# Side-chain changes in a minibinder against an E3 ubiquitin ligase

A phenylalanine near the start of the target chain marked the binding site, on a strand with an open backbone edge beside an arginine-bearing helix. The target was a eukaryotic E3 ubiquitin-protein ligase, and the binder had 81 residues. All structures and binding effects described here were predicted computationally, and none was measured.

Target sequence: MRFHQSRQSLPGYYDCGTITIDYSFPSGTQRPEHPNPGQRYDGTHRTAYLPDNYEGREVLQLLRRAFDARMVFTVGTSVTSGQQNQVTWNDIHHKTSMSGGPQGFGYPDPGYLRRVKEDLAAKGIR

Starting binder: QEERERREAERAARDMLEVVGIPESEYVLLPESRKLTEADWAKMEDNPYGEPKYEFIFKLKDGKTGYVYAYEDGSLSYEER

Predicted complex (target, then binder):
Amino acid sequence: MRFHQSRQSLPGYYDCGTITIDYSFPSGTQRPEHPNPGQRYDGTHRTAYLPDNYEGREVLQLLRRAFDARMVFTVGTSVTSGQQNQVTWNDIHHKTSMSGGPQGFGYPDPGYLRRVKEDLAAKGIR
Amino acid sequence: QEERERREAERAARDMLEVVGIPESEYVLLPESRKLTEADWAKMEDNPYGEPKYEFIFKLKDGKTGYVYAYEDGSLSYEER
């Protein structure tokens, strides 16, 4: 997990910069808590965006804790392809685009920071 | 001038540790922290954020090592090993 802090603003957050989150997972072998222990899975890389303001930084710290607790991603069956043994999001909403609004998984989206905190709280991350 | 630039980058790096939720009591800046060279940049061909100017290395309380990279455009990145 890597964080990058820059001055570029997100739509809806024009008075602050942007935090970029880079998640990187190497390929590996499933552990006993995964659906198919001993089977391989392919790694993945995901990028997400937060405003670099007080609430955005609060979400960042919660996501760091969730990642360290292995709650951001899981291994399971892709809902898109039906393929088993895939790294997937674990029901924590991420903005993977800087723009395009809610339909584009991006900004502006005024309720997003509240909703992702609720997602994290449901996993026990406070 | 370069000394001033390094000090400003170091301060920004410490501030970034607070941003990610690592308070001052949980880290120590290591002397291996350094200004990077073009040879170092060449090894970072897949870095999406450009060419880092400084590498600040922090020993964390949990035994991990934290790395802050300060870039020429004033941006910062953080990762743990």

Binder strand 4 paired with the target backbone at that phenylalanine, Phe3, and at Gln5, while binder helix 1 lay against Phe3, Arg57 and Gln61. Each variant was built on and compared with the reference, the best design up to that point. All changes were made in the binder.

## V19M and L76S

Val19, in helix 1, touched target Arg57 and Gln61; Leu76, in strand 4, paired its backbone with target Gln5. Predicted binding was essentially unchanged, and the starting design remained the reference. Met19 reached further, to target Gln5, Ile19 and Leu60, but binder Met16 lost Phe3, possibly offsetting the gain. Ser76 kept the pairing.

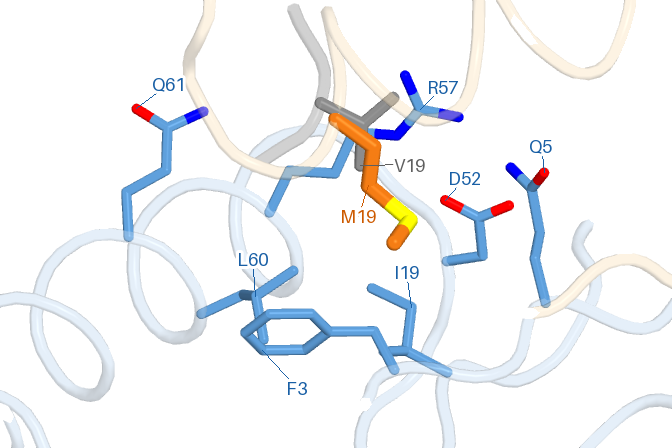
V19M near target Gln5, Ile19, Arg57 and Leu60, with the old side chain gray, the new one orange and target residues blue. Dashes in these pictures mark polar contacts in a single prediction; some don't hold up in repeat predictions, and the text doesn't count them.

## I22T and L76T

Loop residue Ile22 rested against target Arg64, and Leu76 paired with Gln5. This variant was expected to be a stronger binder and became the reference. Thr22 only grazed Arg64, but binder Val20 gained a backbone hydrogen bond to it. Thr76 kept the pairing and, being beta-branched, may have steadied the strand, although neither change was tested alone.

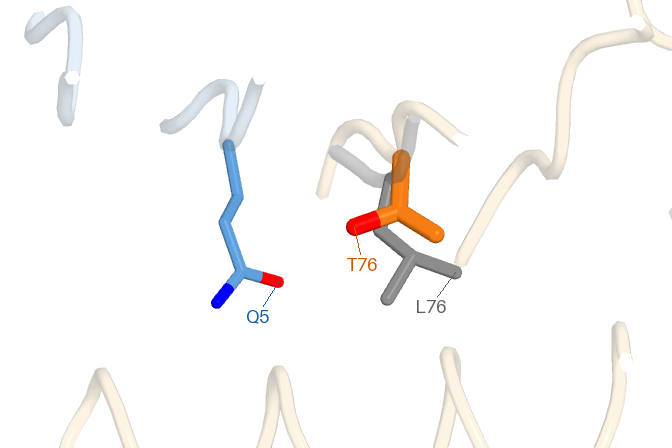
L76T beside target Gln5.

## D15N and Y49L

Asp15, in helix 1, bonded to target Gln5 and formed a salt bridge with Arg57. Loop residue Tyr49 lay against target His4 and hydrogen-bonded to Asp22. Predicted binding was reduced, and the variant was dropped. Asn15 kept Gln5 and Leu49 kept His4, so the missing salt bridge and hydroxyl bond were the likely costs.

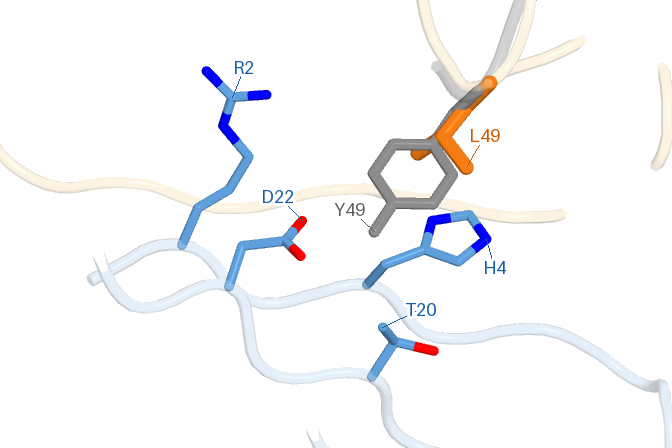
Y49L near target Arg2, His4, Thr20 and Asp22.

## T76L and Y78I

In strand 4, Thr76 paired with target Gln5, while Tyr78 both paired with and leaned on Phe3. The variant scored below the reference and was set aside. These contacts all survived, leaving the decline unexplained, though reverting to Leu76 may have contributed.

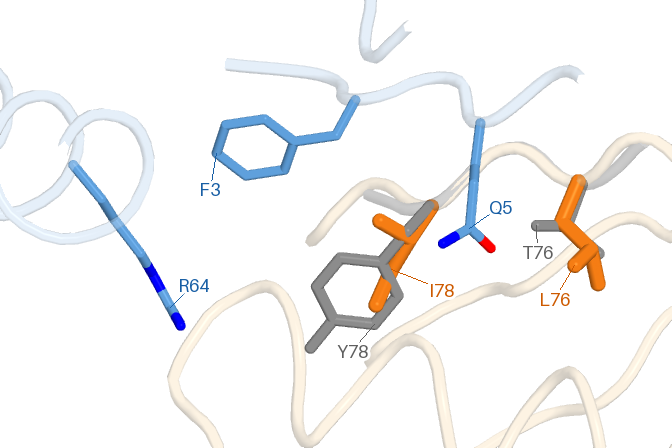
Y78I and T76L with target Phe3, Gln5 and Arg64.

## Y49D and D73G

Tyr49 engaged target His4 and Asp22, whereas loop residue Asp73 had no stable partner. The pair was predicted to weaken binding greatly and was rejected. Asp49 hardly reached His4 and lost Asp22, whose negative charge would tend to repel it. Gly73 only brushed target Arg7.

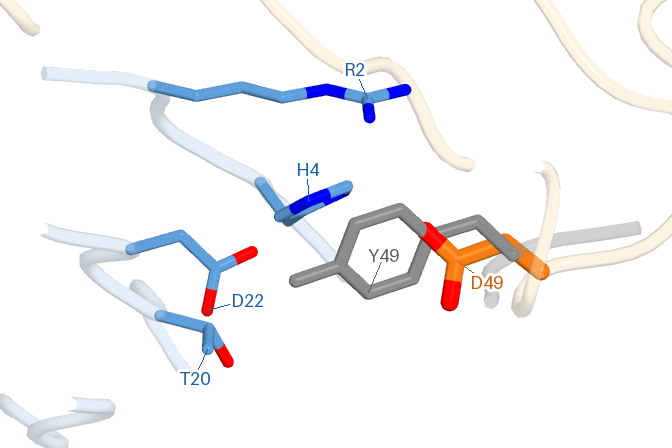
Y49D near target Arg2, His4, Thr20 and Asp22.

## Y71E and E80W

Tyr71, in strand 3, grazed target His4; Glu80, in strand 4, formed a salt bridge with Arg64. The variant scored far below the reference and was discarded. Its placement was too uncertain to read contacts from, but tryptophan could not have replaced the charge facing Arg64.

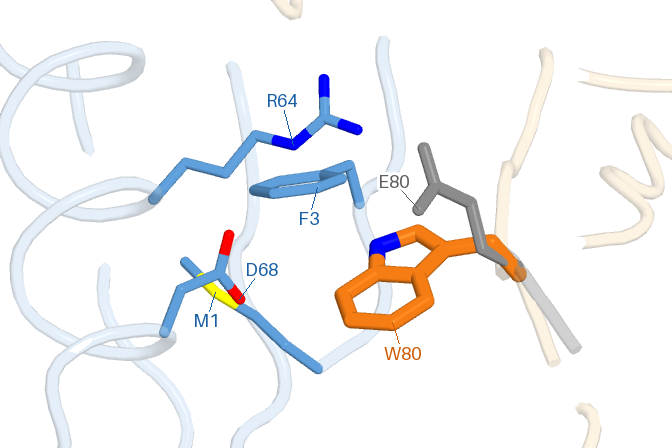
E80W with target Met1, Phe3, Arg64 and Asp68.

## Y71I and Y78L

Tyr71 lightly touched target His4, and Tyr78 lay against Phe3. Predicted binding stayed about level, so the reference stood. Ile71 and Leu78 reproduced those contacts, suggesting that neither position required an aromatic ring.

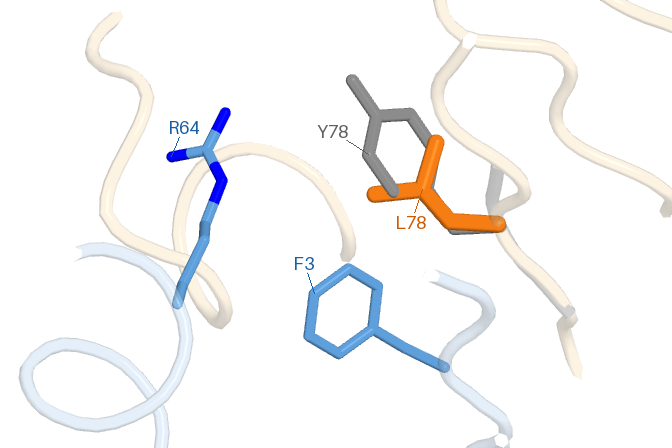
Y78L with target Phe3 and Arg64.

## G21N and E80I

Loop residue Gly21 skimmed target Gln61, and Glu80 paired its charge with Arg64. The variant was expected to be a much weaker binder and was not kept. Asn21 gained a backbone bond to Gln61, but Ile80 scarcely met Arg64. Losing the salt bridge plausibly mattered, as might losing glycine's flexibility.

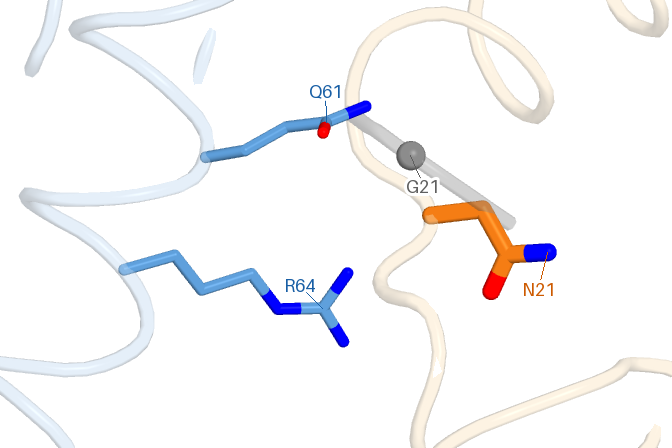
G21N near target Gln61 and Arg64.

## V19Q and Y71N

Val19 sat against target Ile19 and Arg57, while Tyr71 grazed His4. Predicted binding was sharply reduced, and both changes were abandoned. Gln19 retained only the backbone bond to Gln61, Asn71 still grazed His4, and binder Met16 lost Phe3 and His4. Polar amides were probably poor substitutes for hydrophobic bulk.

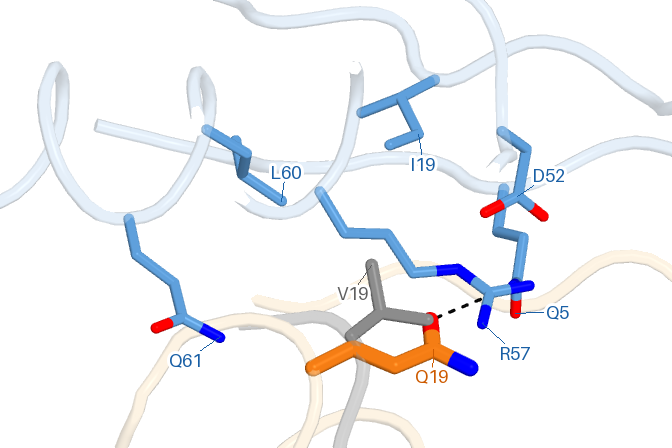
V19Q near target Ile19, Arg57, Leu60 and Gln61.

## S75D and E79W

In strand 4, Ser75 hydrogen-bonded to target His4 and touched Ser6, and Glu79 lay along Arg2. Predicted binding barely moved, and the reference was retained. Asp75 traded the His4 bond for one to the Arg7 backbone, while Trp79 still covered Arg2, apparently an even exchange.

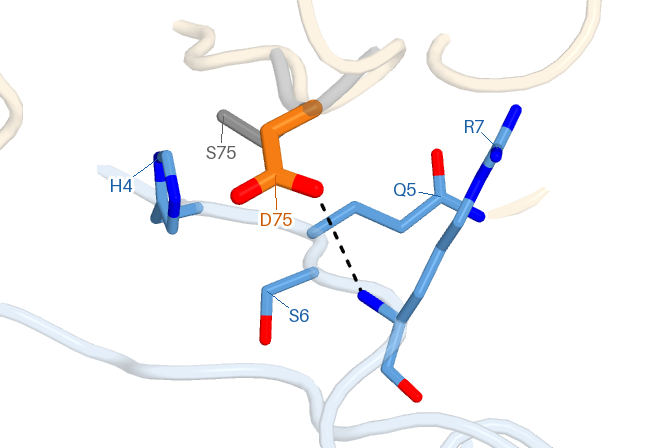
S75D with target His4, Gln5, Ser6 and Arg7.

## V19A and D46F

Val19 contacted target Ile19, Arg57 and Gln61; loop residue Asp46 made no lasting contact. The pair was predicted to strengthen binding, giving a new reference. Ala19 kept Arg57 and Gln61, and Phe46 found no steady partner. The contacts did not explain the gain, though alanine favors helices more than valine does.

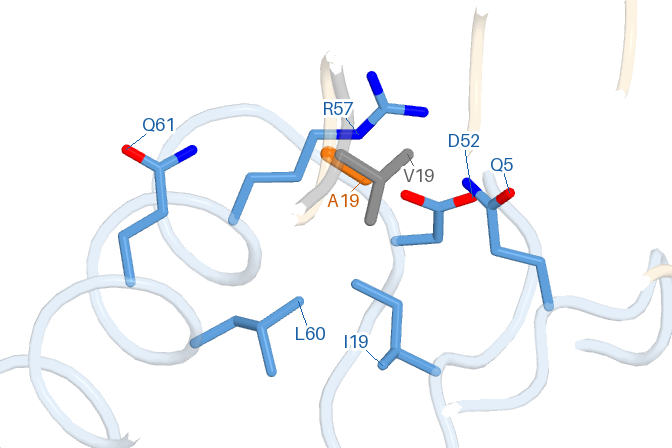
V19A near target Ile19, Arg57, Leu60 and Gln61.

## M16L and A19S

In helix 1, Met16 spanned target Phe3, His4 and Gln5, and Ala19 met Arg57 and Gln61. The variant scored well below the reference and was dropped. Leu16 touched only Gln5. Ser19 hydrogen-bonded to Gln5 but lost Gln61, while binder Asp15 lost both Gln5 and Arg57, suggesting a poorly seated helix.

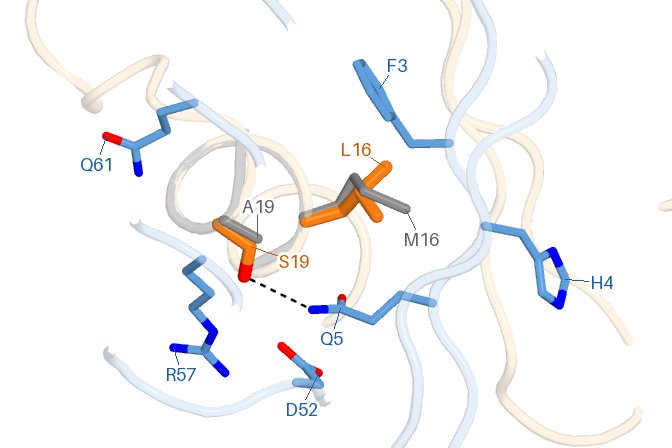
A19S and M16L with target Phe3, Gln5, Arg57 and Gln61.

## D15K and T76M

Asp15 bonded to target Gln5 and Arg57, close to the like-charged Asp52; Thr76 paired with Gln5. Predicted binding was greatly reduced, and the variant was rejected. Met76 kept the pairing and added a backbone bond to His4. Lys15 held no stable contact, plausibly because Arg57 repelled it.

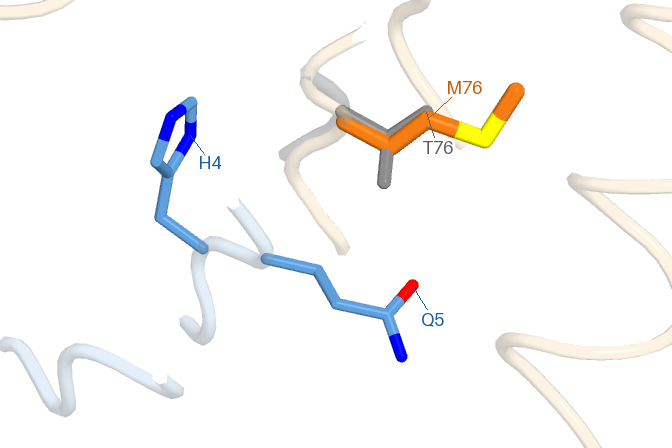
T76M beside target His4 and Gln5.

## A19N and Y49N

Ala19 touched target Arg57 and Gln61, and Tyr49 engaged His4 and Asp22. A much weaker binder was expected, so neither change was kept. Asn49 bonded to the Gln5 backbone in place of the tyrosine's partners. Asn19 kept its contacts, but binder Asp15 again lost Gln5 and Arg57, hinting that a polar residue at 19 could disturb its neighbor.

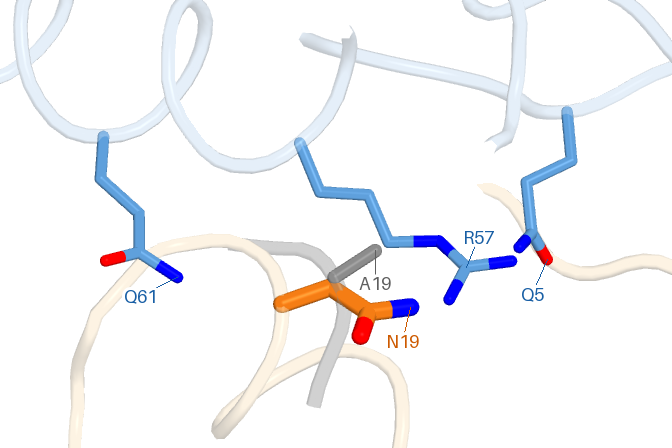
A19N with target Gln5, Arg57 and Gln61.

## V20L and T76M

Val20, in helix 1, fitted against target Phe3 and Arg64, and Thr76 paired with Gln5. The variant scored below the reference and was set aside. Leu20 additionally reached Leu60 and Met76 bonded through its backbone to His4, but binder Asp15 lost Gln5. The larger side chains may have fitted less comfortably.

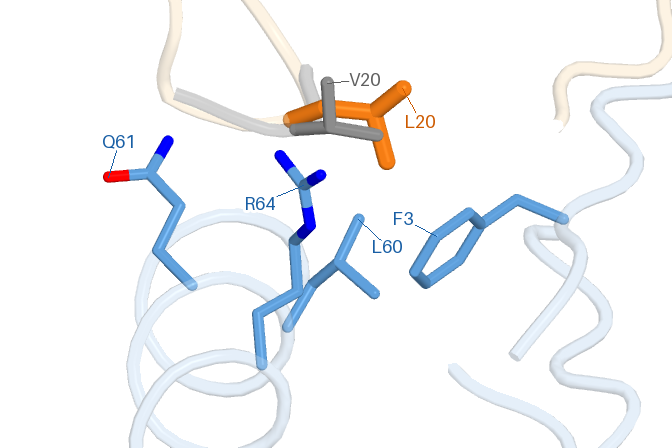
V20L with target Phe3, Leu60, Gln61 and Arg64.

## Y49N and E79I

Tyr49 engaged target His4 and Asp22, and Glu79 now formed a salt bridge with Arg2. The changes were predicted to weaken binding and were discarded. Neither new residue held a steady contact, and binder Ser75 lost His4. As before, removing the tyrosine was a likely cost.

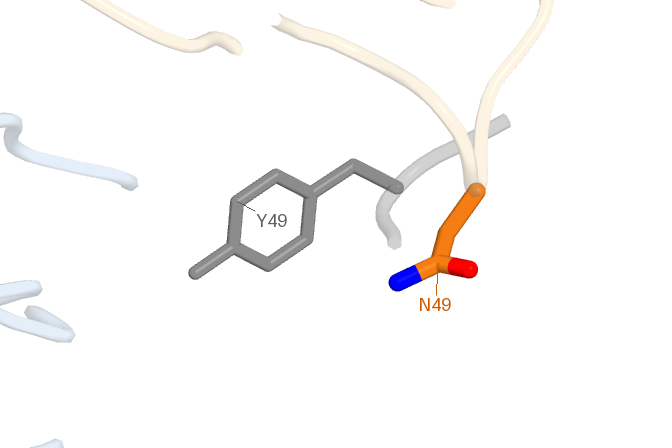
Y49N, with the earlier binder superposed on the new pose and no target residue near enough to draw.

## M16A and E79A

Met16 covered target Phe3, His4 and Gln5, and Glu79 paired its charge with Arg2. Predicted binding was improved, and this variant became the reference. Ala16 still touched Phe3 and Ala79 still touched Arg2, without the salt bridge. Binder Val20 gained Leu60 and Thr22 hydrogen-bonded to Arg64, so trimming side chains may have let the helix settle closer.

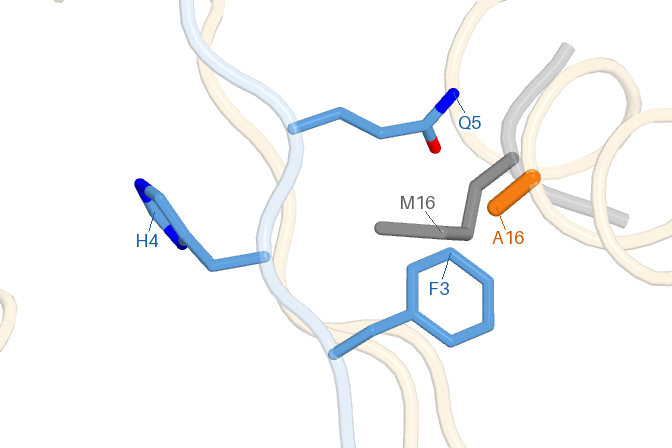
M16A with target Phe3, His4 and Gln5.

## A19T and E80M

Ala19 met target Arg57 and Gln61; Glu80 formed its salt bridge with Arg64, near the like-charged Asp68. The variant was expected to be a weaker binder and was not adopted. Thr19 added hydrogen bonds to Gln5 and Arg57, but Met80 merely rested on Arg64, and binder Val20 lost Leu60 and its Arg64 backbone bond. Those losses probably outweighed the additions.

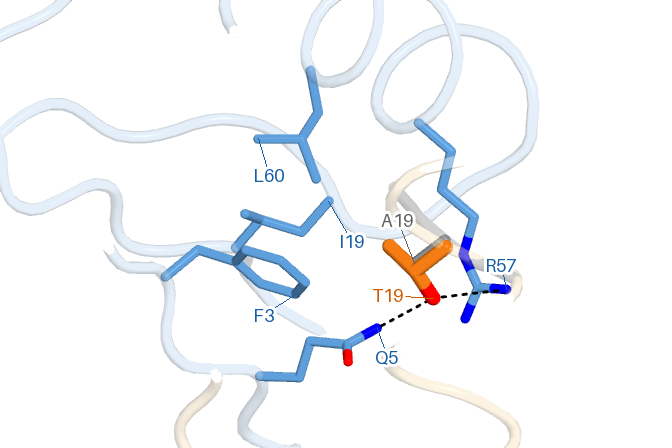
A19T with target Phe3, Gln5, Ile19, Arg57 and Leu60.

## The resulting design

The best design carried M16A, V19A, I22T, D46F, L76T and E79A. It was expected to be a far stronger binder than the starting design, and its interface was modelled with confidence.

Final binder: QEERERREAERAARDALEAVGTPESEYVLLPESRKLTEADWAKMEFNPYGEPKYEFIFKLKDGKTGYVYAYEDGSTSYAER

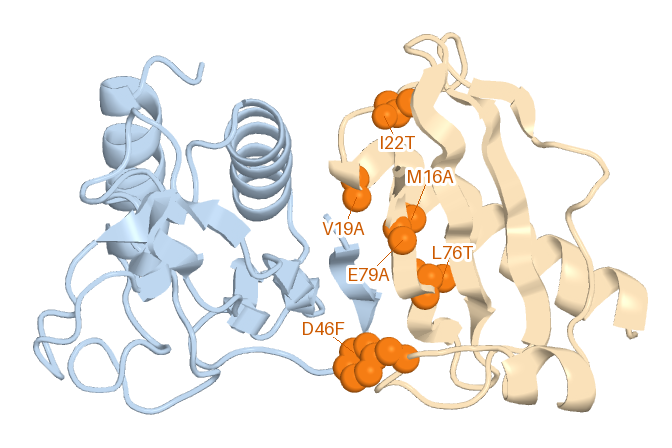
The whole final complex, with the target pale blue, the binder pale orange and side chains that differ from the start shown as orange spheres.

## What this target wants from a binder

Because changes came in pairs, individual preferences remained inferences. The predictions favored a strand pairing through binder positions 76 and 78 with target Gln5 and Phe3, with threonine at 76 and tyrosine or leucine at 78. Along the helix they favored small nonpolar side chains: Ala16 and Val20 against target Phe3, and Ala19 against Arg57.

They also favored acids at binder positions 15 and 80, facing target Arg57 and Arg64, and tyrosine at 49, covering His4 and bonding to Asp22. Every variant replacing one of these scored lower, whereas the salt bridge to target Arg2 appeared dispensable. The predictions argued against polar side chains at binder position 19, small or charged polar ones at 71, and methionine at 76, and extra contacts alone were no guarantee of a better design.